Substitutions in a nanobody against a Sphingomonas GDSL-type esterase

The starting design was a 118-residue nanobody, modelled with all three CDRs against a GDSL-type esterase/lipase family protein from Sphingomonas. Nothing here was measured: the structures were computed, and every effect on binding is a prediction.

Target sequence: MRQAIAAAQIRLIEARGKKAARPDVVFLGDSITEFWLEADPWMFWPRRRNLGVSGSTTADMLIRFERDVVPLQPKILHVMGGTNDLWYGAPGPEASDSIANLVRIAERSKQLGISLILAAPPPISATAESLFASPHLYPVLVEALQRYGAAHDLVYVDYGDSLRDEHGGLRPRYTTDGVHLTRAGYHAMRQQTKQALRQLGA

Starting design: QVQLVETGGGLVQPGGSLKLSCAASGSIFGILLFGWYRQAPGKQRELVATMNYFGNTKSEDSVKGRFTISRDNAKNTVYLQMNSLKPEDTAVYYCNAERRMYGTEDYWGQGTQVTVSS

Modelled complex:
Amino acid sequence: MRQAIAAAQIRLIEARGKKAARPDVVFLGDSITEFWLEADPWMFWPRRRNLGVSGSTTADMLIRFERDVVPLQPKILHVMGGTNDLWYGAPGPEASDSIANLVRIAERSKQLGISLILAAPPPISATAESLFASPHLYPVLVEALQRYGAAHDLVYVDYGDSLRDEHGGLRPRYTTDGVHLTRAGYHAMRQQTKQALRQLGA
Amino acid sequence: QVQLVETGGGLVQPGGSLKLSCAASGSIFGILLFGWYRQAPGKQRELVATMNYFGNTKSEDSVKGRFTISRDNAKNTVYLQMNSLKPEDTAVYYCNAERRMYGTEDYWGQGTQVTVSS
């Protein structure tokens, strides 16, 4: 029954989103963003478009920002990335290329009058760290995004605040593979997301 | 690397039931979709049912209402419950897992025979 209700809500939200000429909010990201639509579909209703794509690095996201986000002219962009960069081996010293891609999205958003929510991705669980090429750069990425957000008066969100355990990793109840979130994980993020959107008038 | 091993096949009478198991071992990171396929002699392999990361399922029309895919996360095992079996369900059944992180990778089991006959 719960699956049927969720599926019906997703179909309704997708139909309404396709009817809207200009979304109020676009979510740009990777699989963690992509899965969010199914896990918490009311977050994306009525005029909020999910543009998460599994496997996207921050470089891929910069390309899709120009190709897919800019033509939609949203009022608000929620951007969250870097997990796949860490998986593959974040390019540049201290994840600098990954950070630069996200900063470029932020700079372009400002030029276009799009209000930005800059979000740090969820932490990696201790059990999943060995699968990543550069897991030690996760705190480097998060600190750089926090600093950039503060310096430019952006709405910044660290979803780890709702998701991490006492050791800083992704809490086991919020994941099955140490990276991707359960429905409970997305629900735990909900209030941070709502607060960030409210700060920008949504 | 993901390894998939199917079990639970066998001989069953029409109208009977059978439950197949697919045990997954190795790294399941990035597996977004599990599926059951079947291949009857002389025919192309066809999709039977799928389950996504959140547990949402889809069954093909030929088995809808009769076959149910499910999962036990603690055991890393995916199941196919087959009810109201018909002779045309006779086939080798294969488990499939799709990883979608840095490209699409498919993993297949060796298959398990299901025979439905009087």

Numbering runs sequentially along each chain rather than following an antibody scheme. In CDR1, Phe29 lay against target Trp87, Leu131, Phe132, Asp177, Val179 and His180, and Leu32 touched target Phe35. In CDR2, Tyr53 and Phe54 flanked that same Phe35, while Asn52 and Asn56 hydrogen-bonded to target Glu38. CDR3 placed Met101 and Tyr102 near target Trp87 and Tyr88. Each design was compared with the best so far, called the reference.

1. With F29I and Y102P, predicted affinity rose. The smaller Ile29 covered less than phenylalanine had, touching target Ala128, Leu131 and Asp177. Pro102 rested on target Trp87 and Tyr88, where tyrosine had met Asn84 and Tyr88, and the binder's Gly30 backbone gained a hydrogen bond to target Asp177. Proline may have stiffened CDR3, though neither substitution was tested alone. This became the reference.

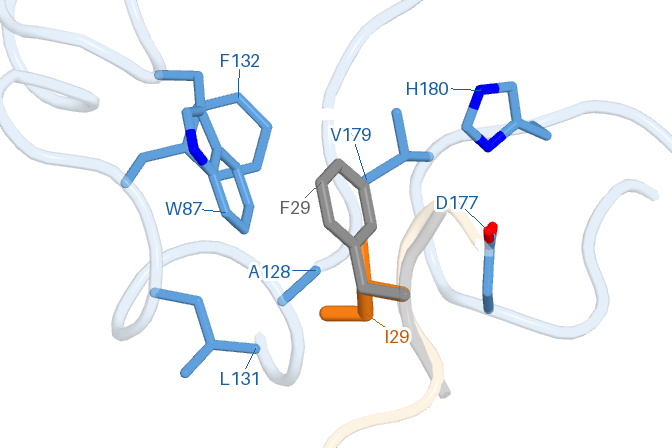
F29I near target Trp87, Leu131 and Asp177, with the old side chain gray, the new one orange and target residues blue. Dashes in these pictures mark polar contacts in a single prediction; the text counts only contacts that most of the models share.

2. I28L, Y53F, N56D and M101F together raised predicted affinity sharply. Asp56 traded a hydrogen bond to target Glu38 for a salt bridge with target Arg183. Phe101 kept methionine's contacts with target Trp87, Phe132, Val179 and His180 and added Thr83 and Asn84, plausibly filling that hydrophobic patch better. Phe53 gave up tyrosine's hydrogen bonds but stayed against target His180, and position 28 remained off the interface. All four were carried forward.

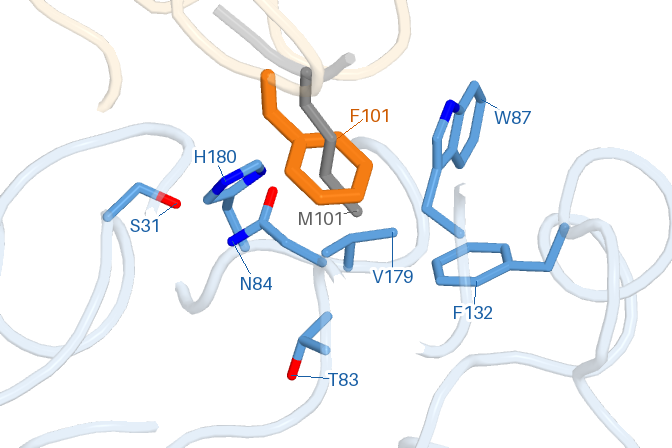
M101F among target Trp87, Phe132, Val179 and His180.

3. L28Q with F101N was predicted to be very harmful. No reliable binding arrangement emerged. Since binder Leu28 had made no lasting contact, the likelier cause was putting a small polar amide where Phe101 had met target Trp87 and Val179. The reference stood.

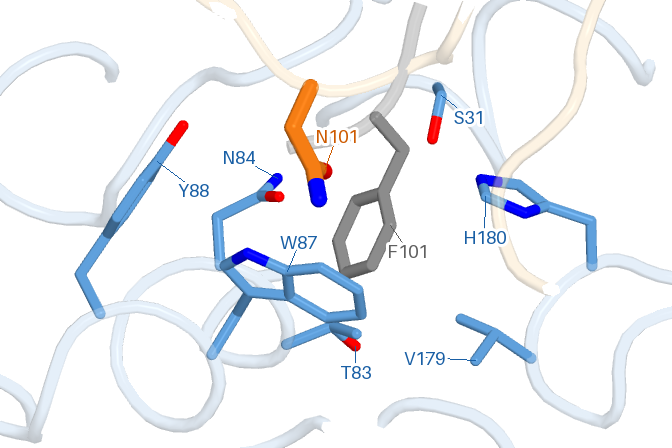
F101N near target Trp87, Val179 and His180.

4. L32F and F53Y left predicted affinity about level. Phe32 lost leucine's contacts with target Phe35 and His180, although binder Ile31 picked them up. Tyr53 hydrogen-bonded to target Thr176 and the backbone of Leu181, while binder Ile29 lost much of its packing. Gains and losses may have cancelled, and neither substitution was kept.

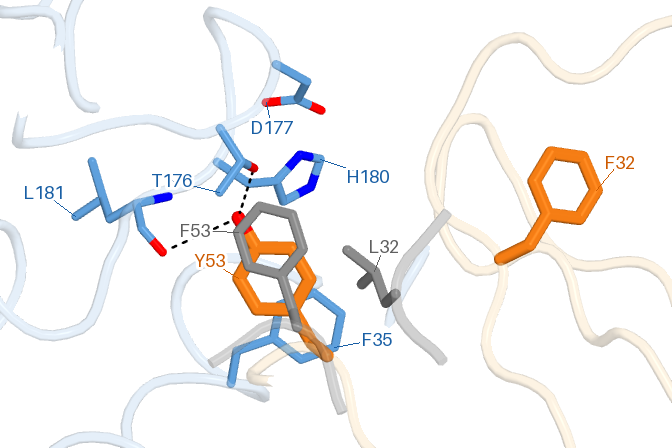
F53Y and L32F beside target Phe35, Thr176 and His180.

5. Predicted affinity fell steeply with F54N and D56Y. The complex could not be modelled with confidence. Phe54 had spanned target Glu38, Ala39, Thr182, Arg183 and Tyr186, a surface asparagine was probably too small to cover, and tyrosine lacked Asp56's charge for pairing with Arg183. Both were discarded.

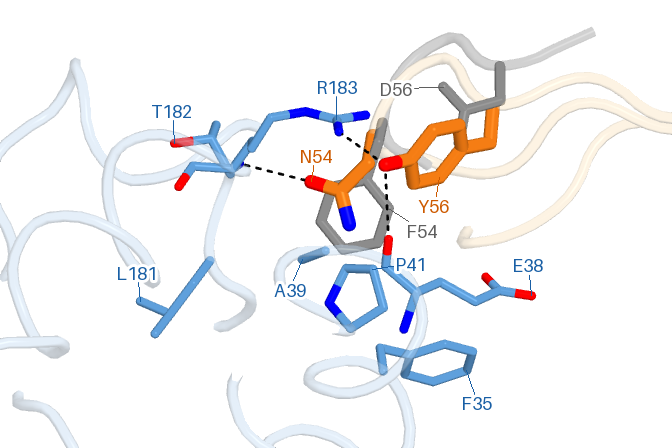
F54N and D56Y near target Glu38, Ala39 and Arg183.

6. S27T, I29Y, T57L and F101Q were predicted to be strongly harmful as a set. The nanobody's placement became uncertain. Binder Ile29 and Phe101 had both leaned on target Trp87 and Val179, so more polar replacements may have suited that patch poorly. Binder Ser27 had made no stable contact, and Thr57 had bonded to target Gln3 through its backbone. The reference was unchanged.

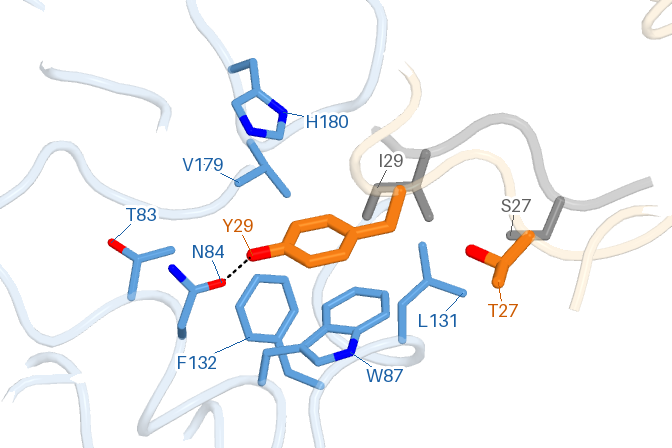
I29Y and S27T, with target Trp87, Leu131 and Val179.

7. N52S plus P102R brought a large fall in predicted affinity. Ser52 hydrogen-bonded to target Glu38, which asparagine had only grazed, and Arg102 formed a salt bridge with target Asp60. However, position 102 left target Trp87, the nanobody shifted, and binder Leu32, Arg100 and Phe101 each lost some packing. The new polar bonds apparently did not repay that disturbance, and the design was dropped.

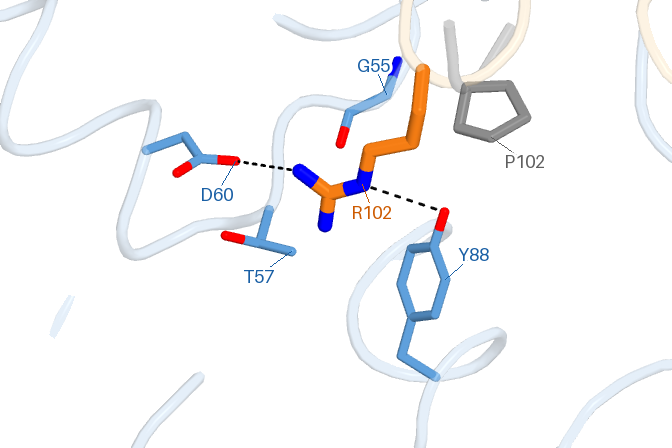
P102R near target Asp60 and Tyr88, with the old binder laid onto the new pose.

8. After D56Q and T57Y, predicted affinity was far lower. There was no dependable structure to inspect. Neutral glutamine could not reproduce Asp56's salt bridge to target Arg183, and a bulky tyrosine may have disturbed binder position 57's backbone bond to target Gln3. Neither was retained.

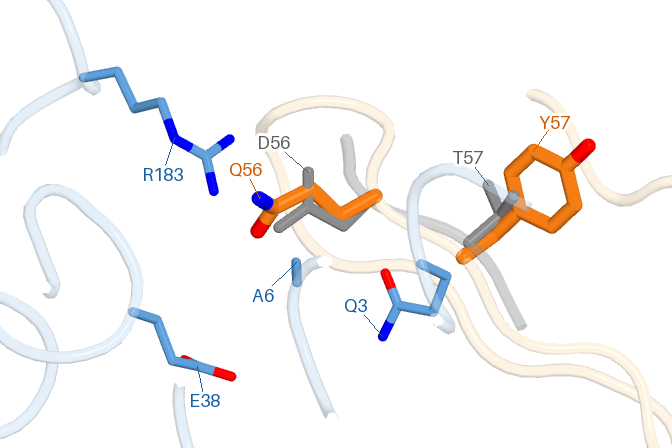
D56Q and T57Y near target Gln3 and Arg183, with the variant laid onto the earlier design's pose.

9. The pair R99Q and G103R was predicted to be helpful. Neither new side chain held a consistent contact, and previously only Gly103 had brushed target Tyr88. Binder Leu32 even lost target His180, and Pro102 lost target Tyr88, so the contacts did not explain the gain. This design became the reference.

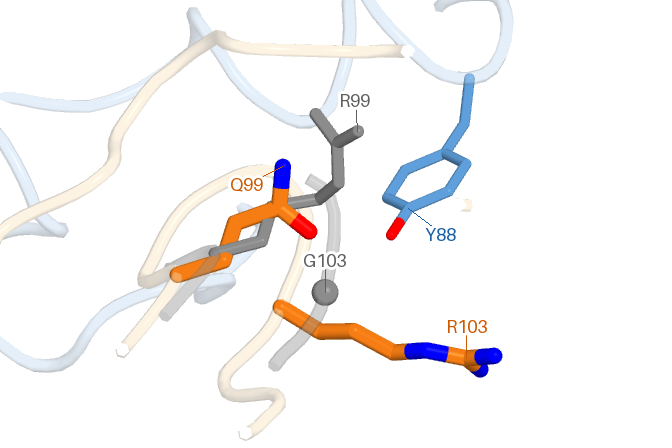
G103R and R99Q, shown with target Tyr88.

10. Combining L32N, D56E, T57V and R100E lowered predicted affinity greatly. The binding mode was left unresolved. Binder Arg100 had formed a salt bridge with target Glu34, so glutamate there probably met repulsion. Asn32 also removed a hydrophobic partner for target Phe35, Glu56 lengthened the side chain facing target Arg183, and Val57 replaced the residue bonded to target Gln3. None was kept.

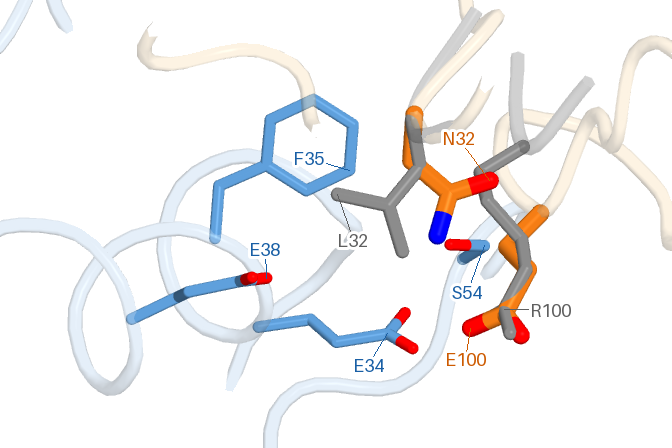
R100E and L32N near target Glu34 and Phe35, with the variant laid onto the earlier design's pose.

11. I29H, F54W, D56L and R100Y were together predicted to be severely harmful. No trustworthy complex resulted. Leu56 and Tyr100 removed the charges that had paired with target Arg183 and Glu34. Tryptophan may also have crowded Phe54's site, and histidine brought polarity to where Ile29 had met target Trp87. The reference stayed.

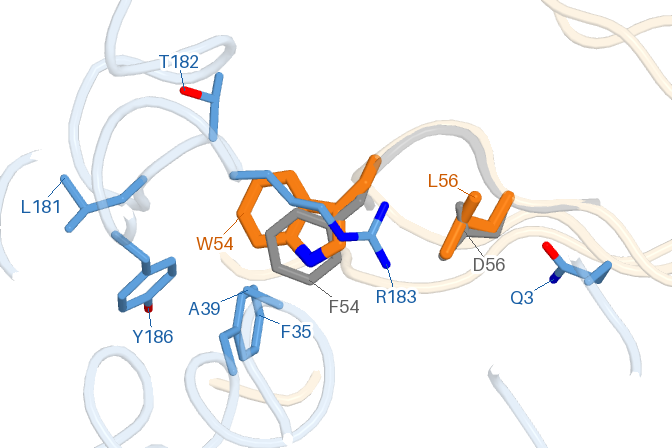
F54W and D56L near target Phe35, Arg183 and Tyr186, with the variant laid onto the earlier design's pose.

12. Predicted affinity rose with L32R and R100H. Leu32 had touched only target Phe35, whereas Arg32 kept that contact and formed salt bridges with target Glu34 and Glu38. His100 replaced arginine's salt bridge to Glu34 with a hydrogen bond and still lay on target Phe35 and Ser54. A positive charge reaching both glutamates probably outweighed minor packing losses at binder Ile29 and Phe101. Both substitutions entered the reference.

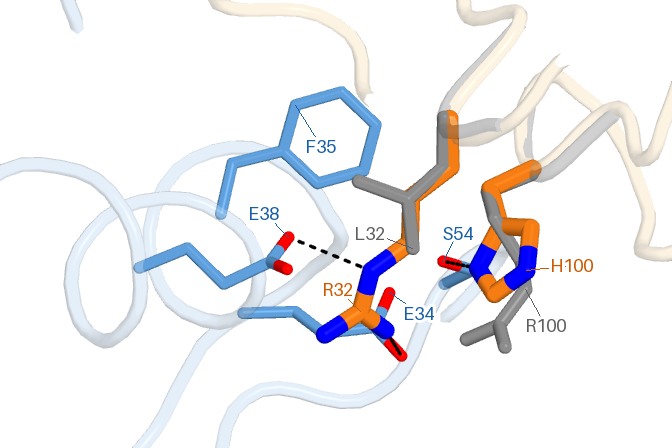
R100H and L32R beside target Glu34, Phe35 and Glu38.

13. R32V with F53T sent predicted affinity down sharply. Val32 still touched target Phe35 but lost both salt bridges. Thr53 merely grazed target Thr176, where the ring had covered Phe35, Asp177 and His180. Binder His100 lost its bond to target Glu34, and binder Asp56 sat close to target Glu38, a like-charge pairing that Arg32 may have offset. The design was set aside.

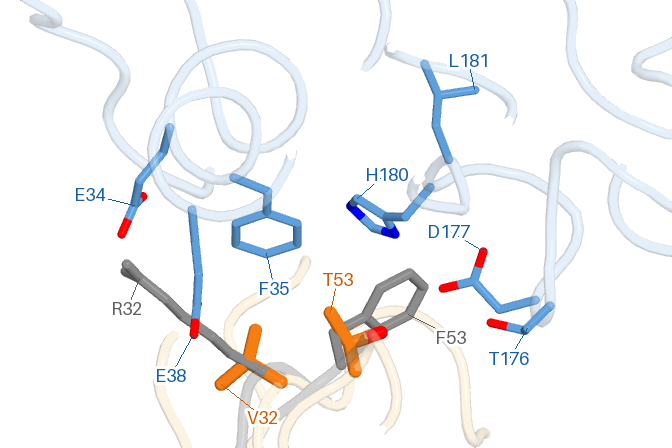
R32V and F53T near target Glu34, Phe35, Glu38 and His180.

14. The set I29L, R32S, F53L and K58R was predicted to be highly harmful. Leu29 preserved isoleucine's contacts and added target Asp177, and position 58 stayed clear of the target. The damage more likely came from Ser32, which lacked the salt bridges, and Leu53, which kept target Phe35 but lost Asp177 and His180. Binder His100 again lost its hydrogen bond. The reference held.

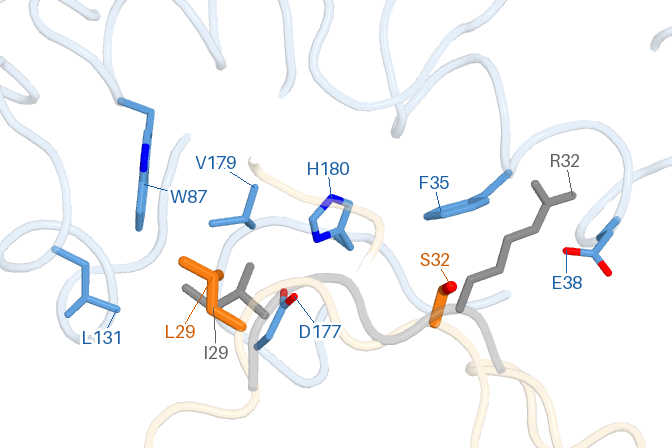
I29L and R32S, with target Phe35, Glu38, Trp87 and Val179.

15. With R32Y, K58T, F101Y and R103I, predicted affinity fell a long way. Tyr32 offered a hydrogen bond to target Glu38 in place of the salt bridges, and binder Asp56 again lay near that glutamate. Tyr101 bonded to target Asn84 but lost Phe132 and Val179, suggesting a poorer hydrophobic fit. Binder positions 58 and 103 made little or no contact either way. These substitutions were not adopted.

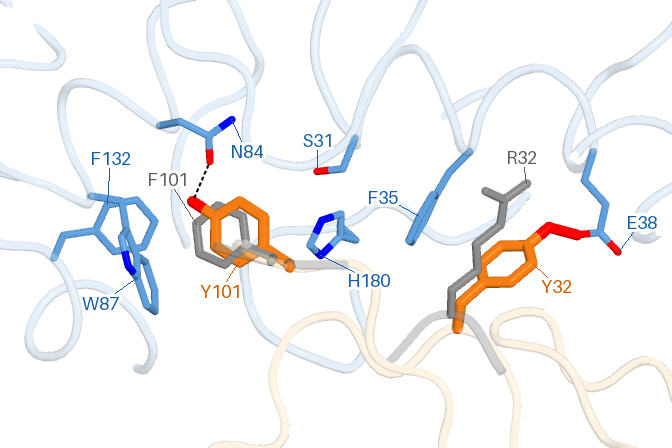
F101Y and R32Y near target Glu38, Asn84, Trp87 and Phe132.

Design 12 was the best overall, with a confidently modelled interface and predicted affinity far above the start. It carried I28L, F29I, L32R, Y53F, N56D, R99Q, R100H, M101F, Y102P and G103R.

Final design: QVQLVETGGGLVQPGGSLKLSCAASGSLIGIRLFGWYRQAPGKQRELVATMNFFGDTKSEDSVKGRFTISRDNAKNTVYLQMNSLKPEDTAVYYCNAEQHFPRTEDYWGQGTQVTVSS

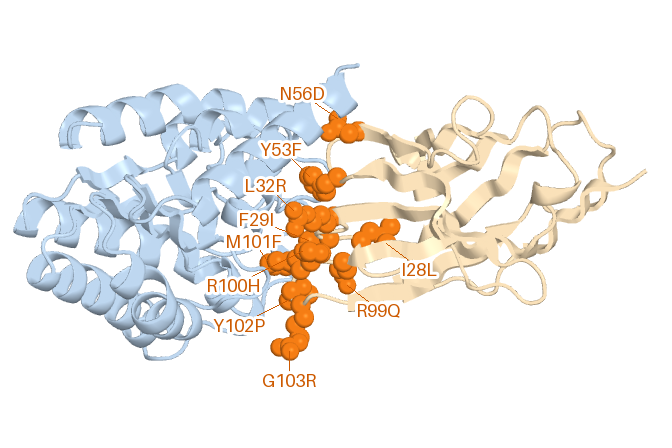
The whole final complex, with the target pale blue, the binder pale orange and side chains that differ from the start as orange spheres.

Because substitutions always came in groups, individual preferences remain inferences. The predictions favored hydrophobic cover around target Trp87, supplied by binder Ile29, Phe101 and Pro102, with the Gly30 backbone bonded to target Asp177. They also favored an aromatic ring at binder position 53 against target His180, and binder Phe54 between target Phe35 and Tyr186. For the charged surface, they favored binder Arg32 against target Glu34 and Glu38, binder His100 bonded to Glu34, and binder Asp56 opposite target Arg183.

On the same evidence, the things to avoid were polar replacements for binder Phe101, smaller side chains at 53 or 54, an acid at 100, and giving up Arg32 or Asp56. New hydrogen bonds or salt bridges did not rescue designs that also disturbed these contacts.